Researcher: Which surface of the target does this nanobody cover?

Modeller: The target is the bacterial addiction module toxin RelE, and the modelled site spans its N-terminal strand and the neighbouring helices. All structures and outcomes here are computed predictions, untested by experiment.

Researcher: The target sequence is: MKKIVILPSFERSIRRFTSTEKDRLIITLEKFNDFLVTGRISSGLGFKKIRHDIYEFRIDIRLRVIVKDEDDALYMVLAGTHEDIKRYLKDFS

The starting nanobody is: EVQLVESGGGLVQAGESLRLSCAASGSIEEVFLMGWYRQPPGKQREGVAAILSGGGPLYAESVKGRFAISKANAKNTVYLQMNSLRPEDTAVYYCKVLPGNAGYWGQGTQVTVSS

The predicted pose of the binder on its target:
């Protein structure tokens, strides 16, 4: 299984999460791990490709996680709203 | 693959403390998340606390301020210090590291808190 790396940008993005949002994140990360090992998407995870090598999955209706799939590792890039993700993707062009 | 064994559970009175341990069969330095989960009687498993690689701990709202997660890399062990225990903390407690085997949950350790 490919190595998972948490980027500083991800850590910064979750620092502002409320306690409720952190509760949801803990559950979601376990669901994501199950998906990585089995290839099966659990209900509500919403894992999908959004660009070449860039994927997202859902924490809840508002919040998502961006993952960048590189040859050496899966990078967890940031967690945020749809608008945060759009801003991130715009910077890539 | 890292195998995990939970221990430290027991029967305690409300307001008391317990320290849970999760012994790993191998190095836990490469994992990106180490977490504690619990399954209360008749309910679905829920997240309790986690440590992210290079980051601070995360806690469920219901345990924030009462529980503390920590790790000892040299011992390949994750701990959950549980203070001010309440009857609603009664559950089987499980640890998990990510990445790890999907669907692998050990026997867990039973925590029972009486009023």

Numbering is sequential along each chain, not by an antibody scheme. What does phenylalanine 32 to leucine do in the binder's CDR1?

Modeller: It comes out behind the start in the prediction. Neither design has a reliable placement on the target, so contacts cannot explain why.

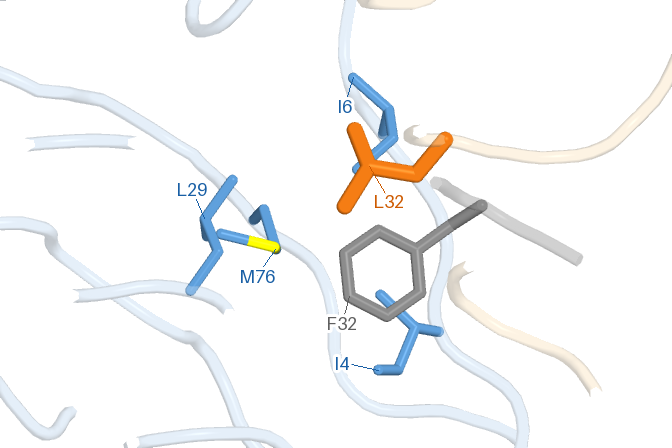
Phenylalanine 32 to leucine, with the old side chain gray, the new one orange, and target Ile4, Ile6, Leu29 and Met76 blue. Dashes in these pictures mark polar contacts in a single prediction; the discussion ignores those that don't recur across predictions.

Researcher: And lysine 96 to phenylalanine, in CDR3?

Modeller: That swap is predicted to be harmful. The docking remains too uncertain to interpret.

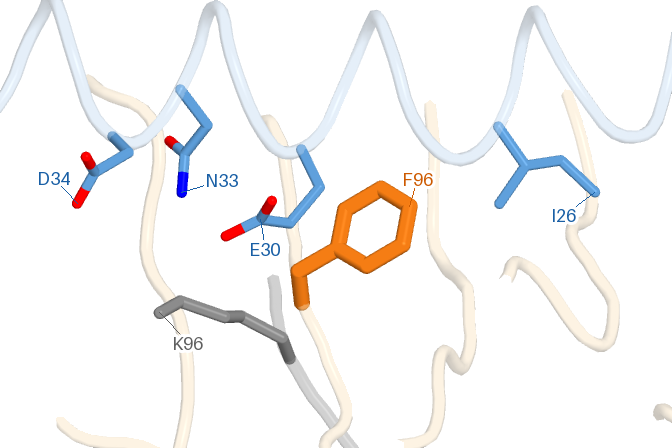
Lysine 96 to phenylalanine, with target Ile26, Glu30, Asn33 and Asp34.

Researcher: What about leucine 33 to isoleucine in CDR1, with glycine 55 to arginine in CDR2?

Modeller: The pair comes out behind, again without a trustworthy pose, and neither swap can be blamed alone.

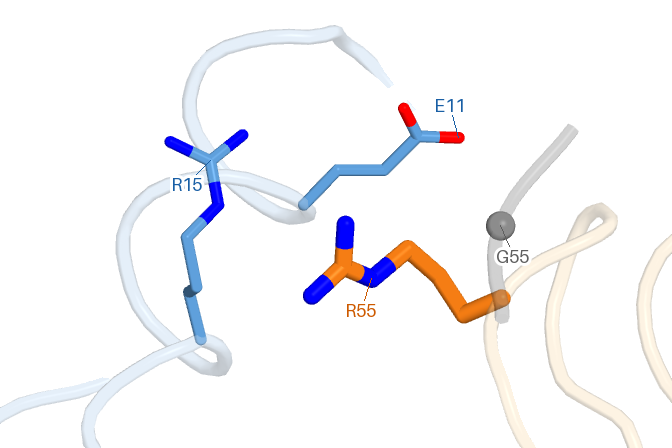
Glycine 55 to arginine, with target Glu11 and Arg15.

Researcher: Leucine 52 to phenylalanine, in CDR2?

Modeller: The larger side chain is predicted to be harmful, with no dependable interface to explain it. The start remains our baseline, the best design so far.

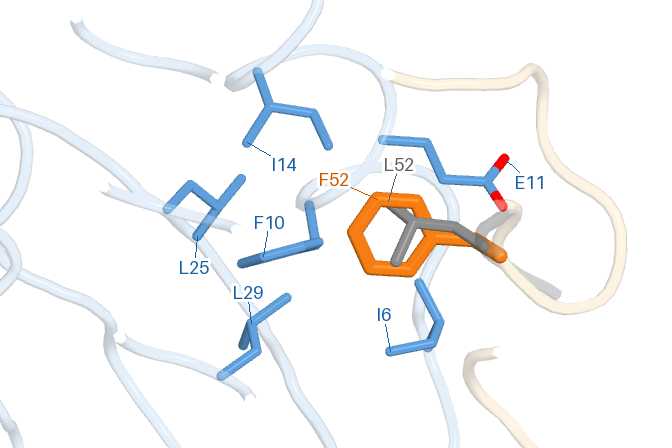
Leucine 52 to phenylalanine, with target Ile6, Phe10, Glu11 and Leu29.

Researcher: How about leucine 98 to methionine plus glycine 100 to alanine, both in CDR3?

Modeller: This variant comes out far ahead in the prediction and becomes the baseline. A defined pose appears, with binder Met98 against target Glu30 and binder Ala100 against target Lys3 and Ile4. Flexible methionine may fit the helix while alanine steadies the loop beside the strand, but their contributions cannot be separated.

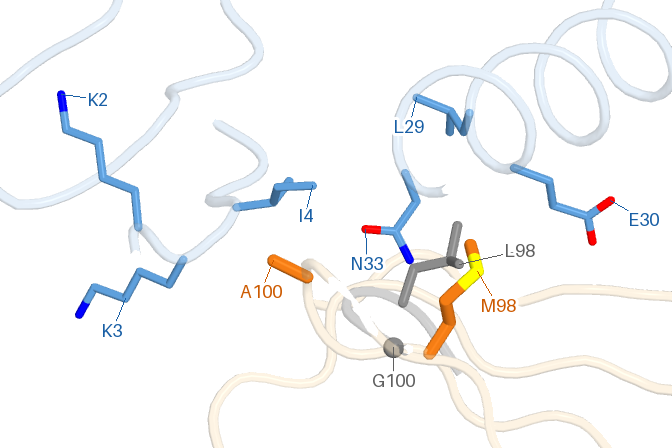
Leucine 98 to methionine and glycine 100 to alanine, with target Lys3, Ile4, Glu30 and Asn33.

Researcher: Glycine 55 to alanine in CDR2, with alanine 102 to serine in CDR3?

Modeller: Together they come out behind and are dropped. Binder Ala55 rests on target Glu11, which glycine only grazes, and binder Leu52 gains target Leu29. Position 102 keeps its backbone hydrogen bond to target Asn33. These contacts don't account for the setback.

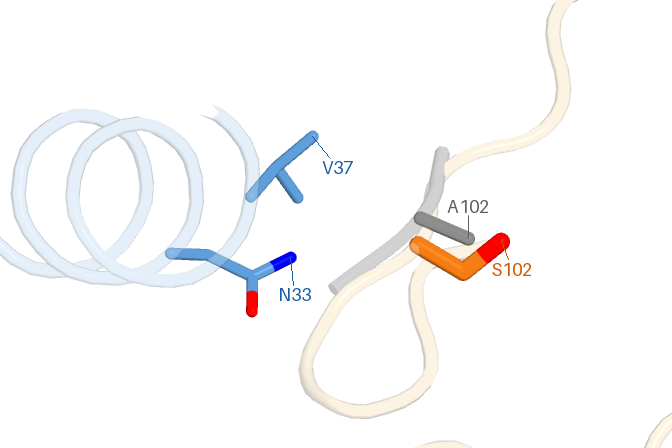
Alanine 102 to serine, with target Asn33 and Val37.

Researcher: What happens with glycine 54 to threonine, in CDR2?

Modeller: It is predicted to be helpful and joins the baseline. Glycine hardly reaches target Glu11, whereas threonine hydrogen-bonds to it and packs against target Ile6. The backbone of binder Gly56 also bonds to that glutamate, though binder Leu33 loses target Ile26. Threonine's hydroxyl and methyl plausibly suit this half-polar, half-greasy spot.

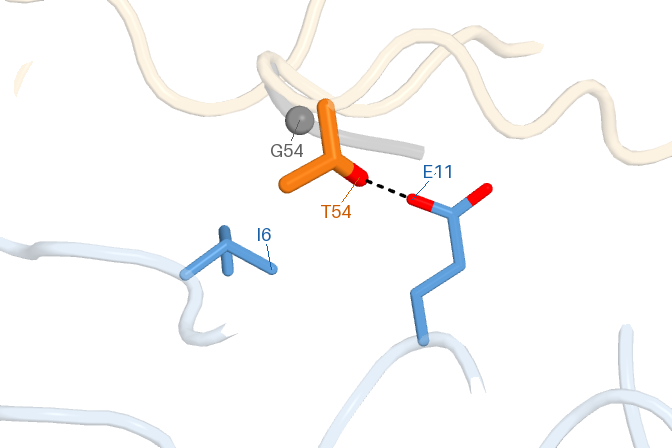
Glycine 54 to threonine, with target Ile6 and Glu11.

Researcher: And phenylalanine 32 to leucine, now with leucine 58 to tyrosine in CDR2?

Modeller: That variant comes out far behind. In the baseline, binder Phe32 contacts target Ile4, Ile6 and Asn33, while binder Leu58 lies against target Lys22 and Ile26. With both replaced, the nanobody has no reliable placement. Either swap could be responsible.

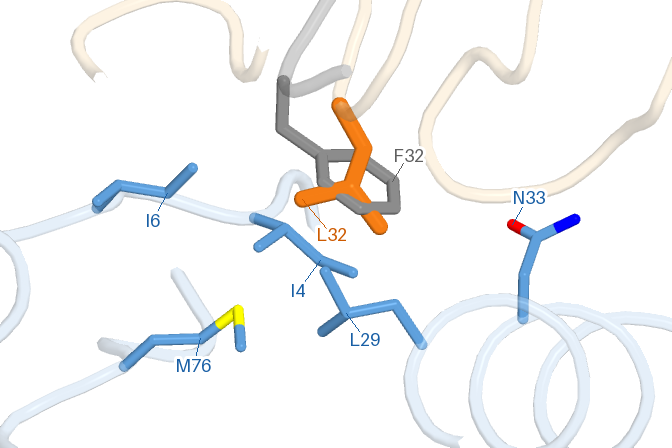
Phenylalanine 32 to leucine, with target Ile4, Ile6, Leu29 and Asn33.

Researcher: Phenylalanine 32 to serine, alone?

Modeller: It is predicted to be very harmful. The ring's packing gives way to a hydrogen bond with the backbone of target Ile4, and the pose shifts. Binder Tyr37 moves from target Glu30 to Ile26, binder Leu52 moves from target Ile6 to Glu11, and binder Glu30 leaves target Lys3. The ring probably helps seat the nanobody on the hydrophobic strand.

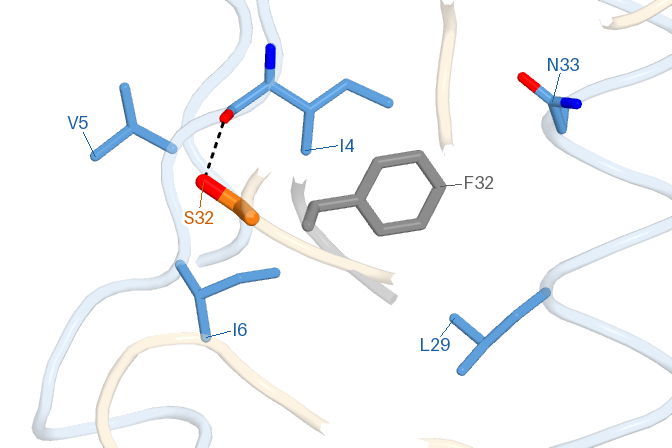
Phenylalanine 32 to serine, with target Ile4, Val5, Ile6 and Asn33.

Researcher: How does leucine 58 to asparagine fare?

Modeller: It comes out behind in the prediction. Asparagine keeps target Lys22 and hydrogen-bonds to target Asp23, but gives up target Ile26, which binder Leu33 picks up. Binder Leu52 loses target Ile6, and binder Gly56 its bond to target Glu11. The new polar contact apparently doesn't repay those losses.

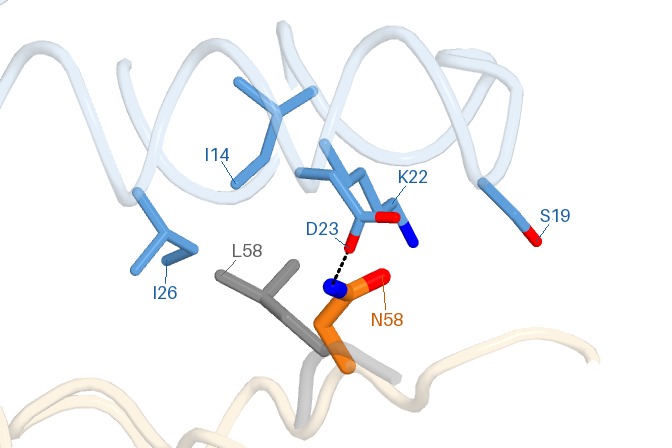
Leucine 58 to asparagine, with target Lys22, Asp23 and Ile26.

Researcher: And leucine 58 to glutamine?

Modeller: This too is predicted to be harmful. It makes the same trades as asparagine and adds a bond to the backbone of target Ser19, while binder Thr54 loses its bond to target Glu11. Both results suggest that leucine's nonpolar fit against this helix matters more than extra hydrogen bonds.

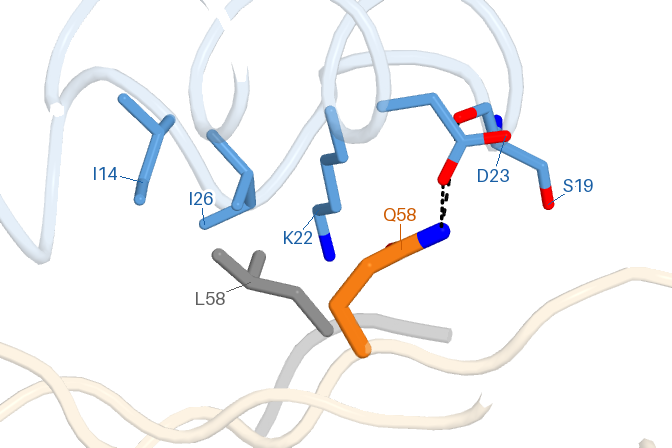
Leucine 58 to glutamine, with target Ser19, Lys22, Asp23 and Ile26.

Researcher: What about proline 99 to threonine, in CDR3?

Modeller: It comes out far ahead and becomes the baseline. Either residue bonds through its backbone to target Asn33, so the local contact doesn't explain the gain. Elsewhere, binder Tyr37, Thr54 and Leu58 gain packing against target Ile26, Glu11 and Leu25, respectively. Binder Phe32 loses target Ile6, and binder Tyr37 and Gly56 lose their hydrogen bonds to target Glu30 and Glu11. Removing proline's backbone constraint may let the interface settle.

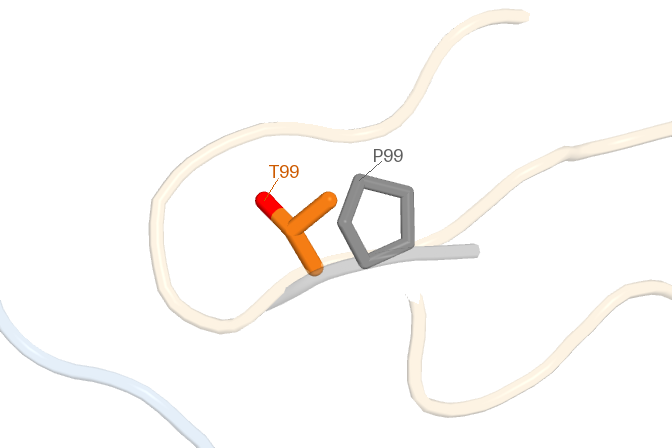
Proline 99 to threonine, with no target residue near enough to draw.

Researcher: Glutamate 29 to phenylalanine, in CDR1?

Modeller: It comes out about level, so the baseline stands. Glutamate just brushes target Met1, and the ring finds no lasting partner. Binder Ala100 and Asn101 lose their contacts with target Lys2, at little apparent cost.

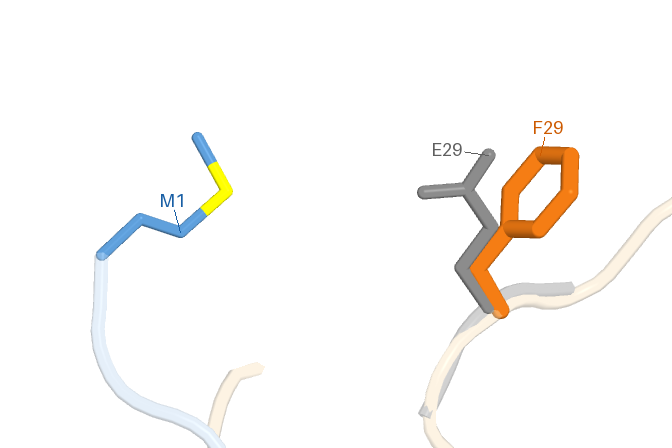
Glutamate 29 to phenylalanine, with target Met1.

Researcher: How about threonine 54 to serine with alanine 100 to threonine?

Modeller: The combination is predicted to be very harmful. Binder Ser54 keeps target Glu11 but, lacking the methyl, loses target Ile6. Binder Thr100 touches target Lys2, Lys3 and Ile4 as alanine does. Binder Met98 gains target Leu29, yet binder Lys96 and Ala102 lose their hydrogen bonds to target Asn33. The cause could be lost packing at 54, extra bulk at 100, or both.

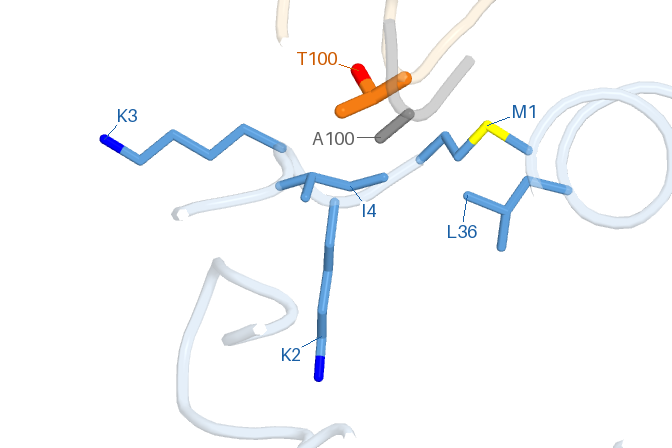
Alanine 100 to threonine, with target Lys2, Lys3, Ile4 and Leu36.

Researcher: Leucine 33 to methionine, in CDR1?

Modeller: The swap is predicted to be harmless, but brings no gain and isn't kept. Both side chains sit against target Leu29, which seems to accept either hydrophobic shape.

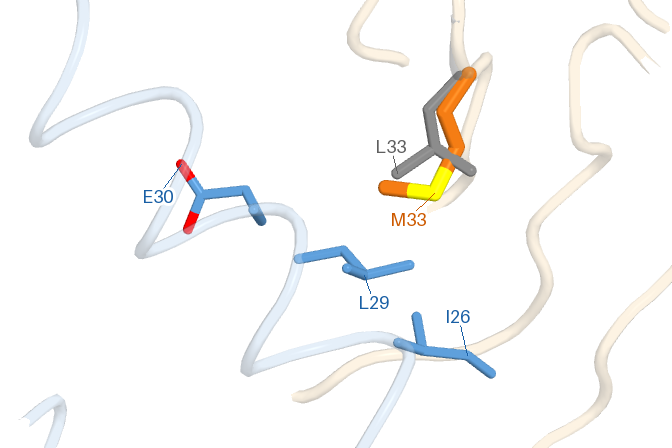
Leucine 33 to methionine, with target Ile26, Leu29 and Glu30.

Researcher: And asparagine 101 to threonine, in CDR3?

Modeller: The prediction is essentially unchanged, and asparagine stays. Its hydrogen bond to the backbone of target Lys2 gives way to glancing contacts with target Met1, Lys2 and Val37. Binder Thr54 and Ala100 also lose packing against target Glu11 and Lys2, respectively. That hydrogen bond appears dispensable.

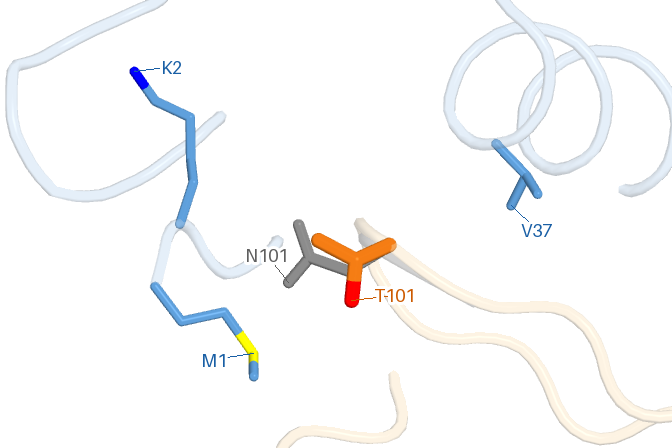
Asparagine 101 to threonine, with target Met1, Lys2 and Val37.

Researcher: Which design is best overall?

Modeller: The one carrying Thr54, Met98, Thr99 and Ala100 comes out far ahead of the start, with a confidently predicted interface.

Its sequence is: EVQLVESGGGLVQAGESLRLSCAASGSIEEVFLMGWYRQPPGKQREGVAAILSTGGPLYAESVKGRFAISKANAKNTVYLQMNSLRPEDTAVYYCKVMTANAGYWGQGTQVTVSS

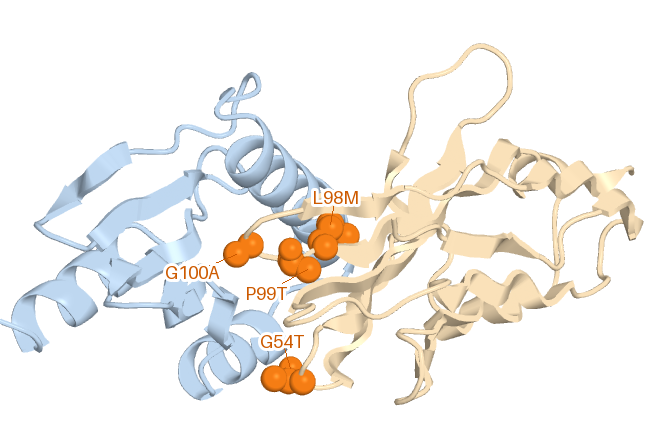
The final complex, with the target pale blue, the binder pale orange, and side chains that differ from the start as orange spheres.

Researcher: So what does this target want from a binder?

Modeller: The predictions favor hydrophobic packing with well-placed polar contacts. That means an aromatic ring at binder position 32 against target Ile4, threonine at 54 bridging target Ile6 and Glu11, and leucine at 58 against target Lys22, Leu25 and Ile26.

In CDR3, they favor Met98 and small Ala100 as a pair, with threonine over proline between them. This loop hydrogen-bonds to target Asn33, and its Lys96 forms a salt bridge with target Glu30.

Binder positions 29 and 101 tolerate the swaps tried, and 33 accepts methionine. The predictions argue against serine at 32, amides at 58, and shrinking 54 while enlarging 100. Above all, they disfavor trading nonpolar packing for an extra hydrogen bond.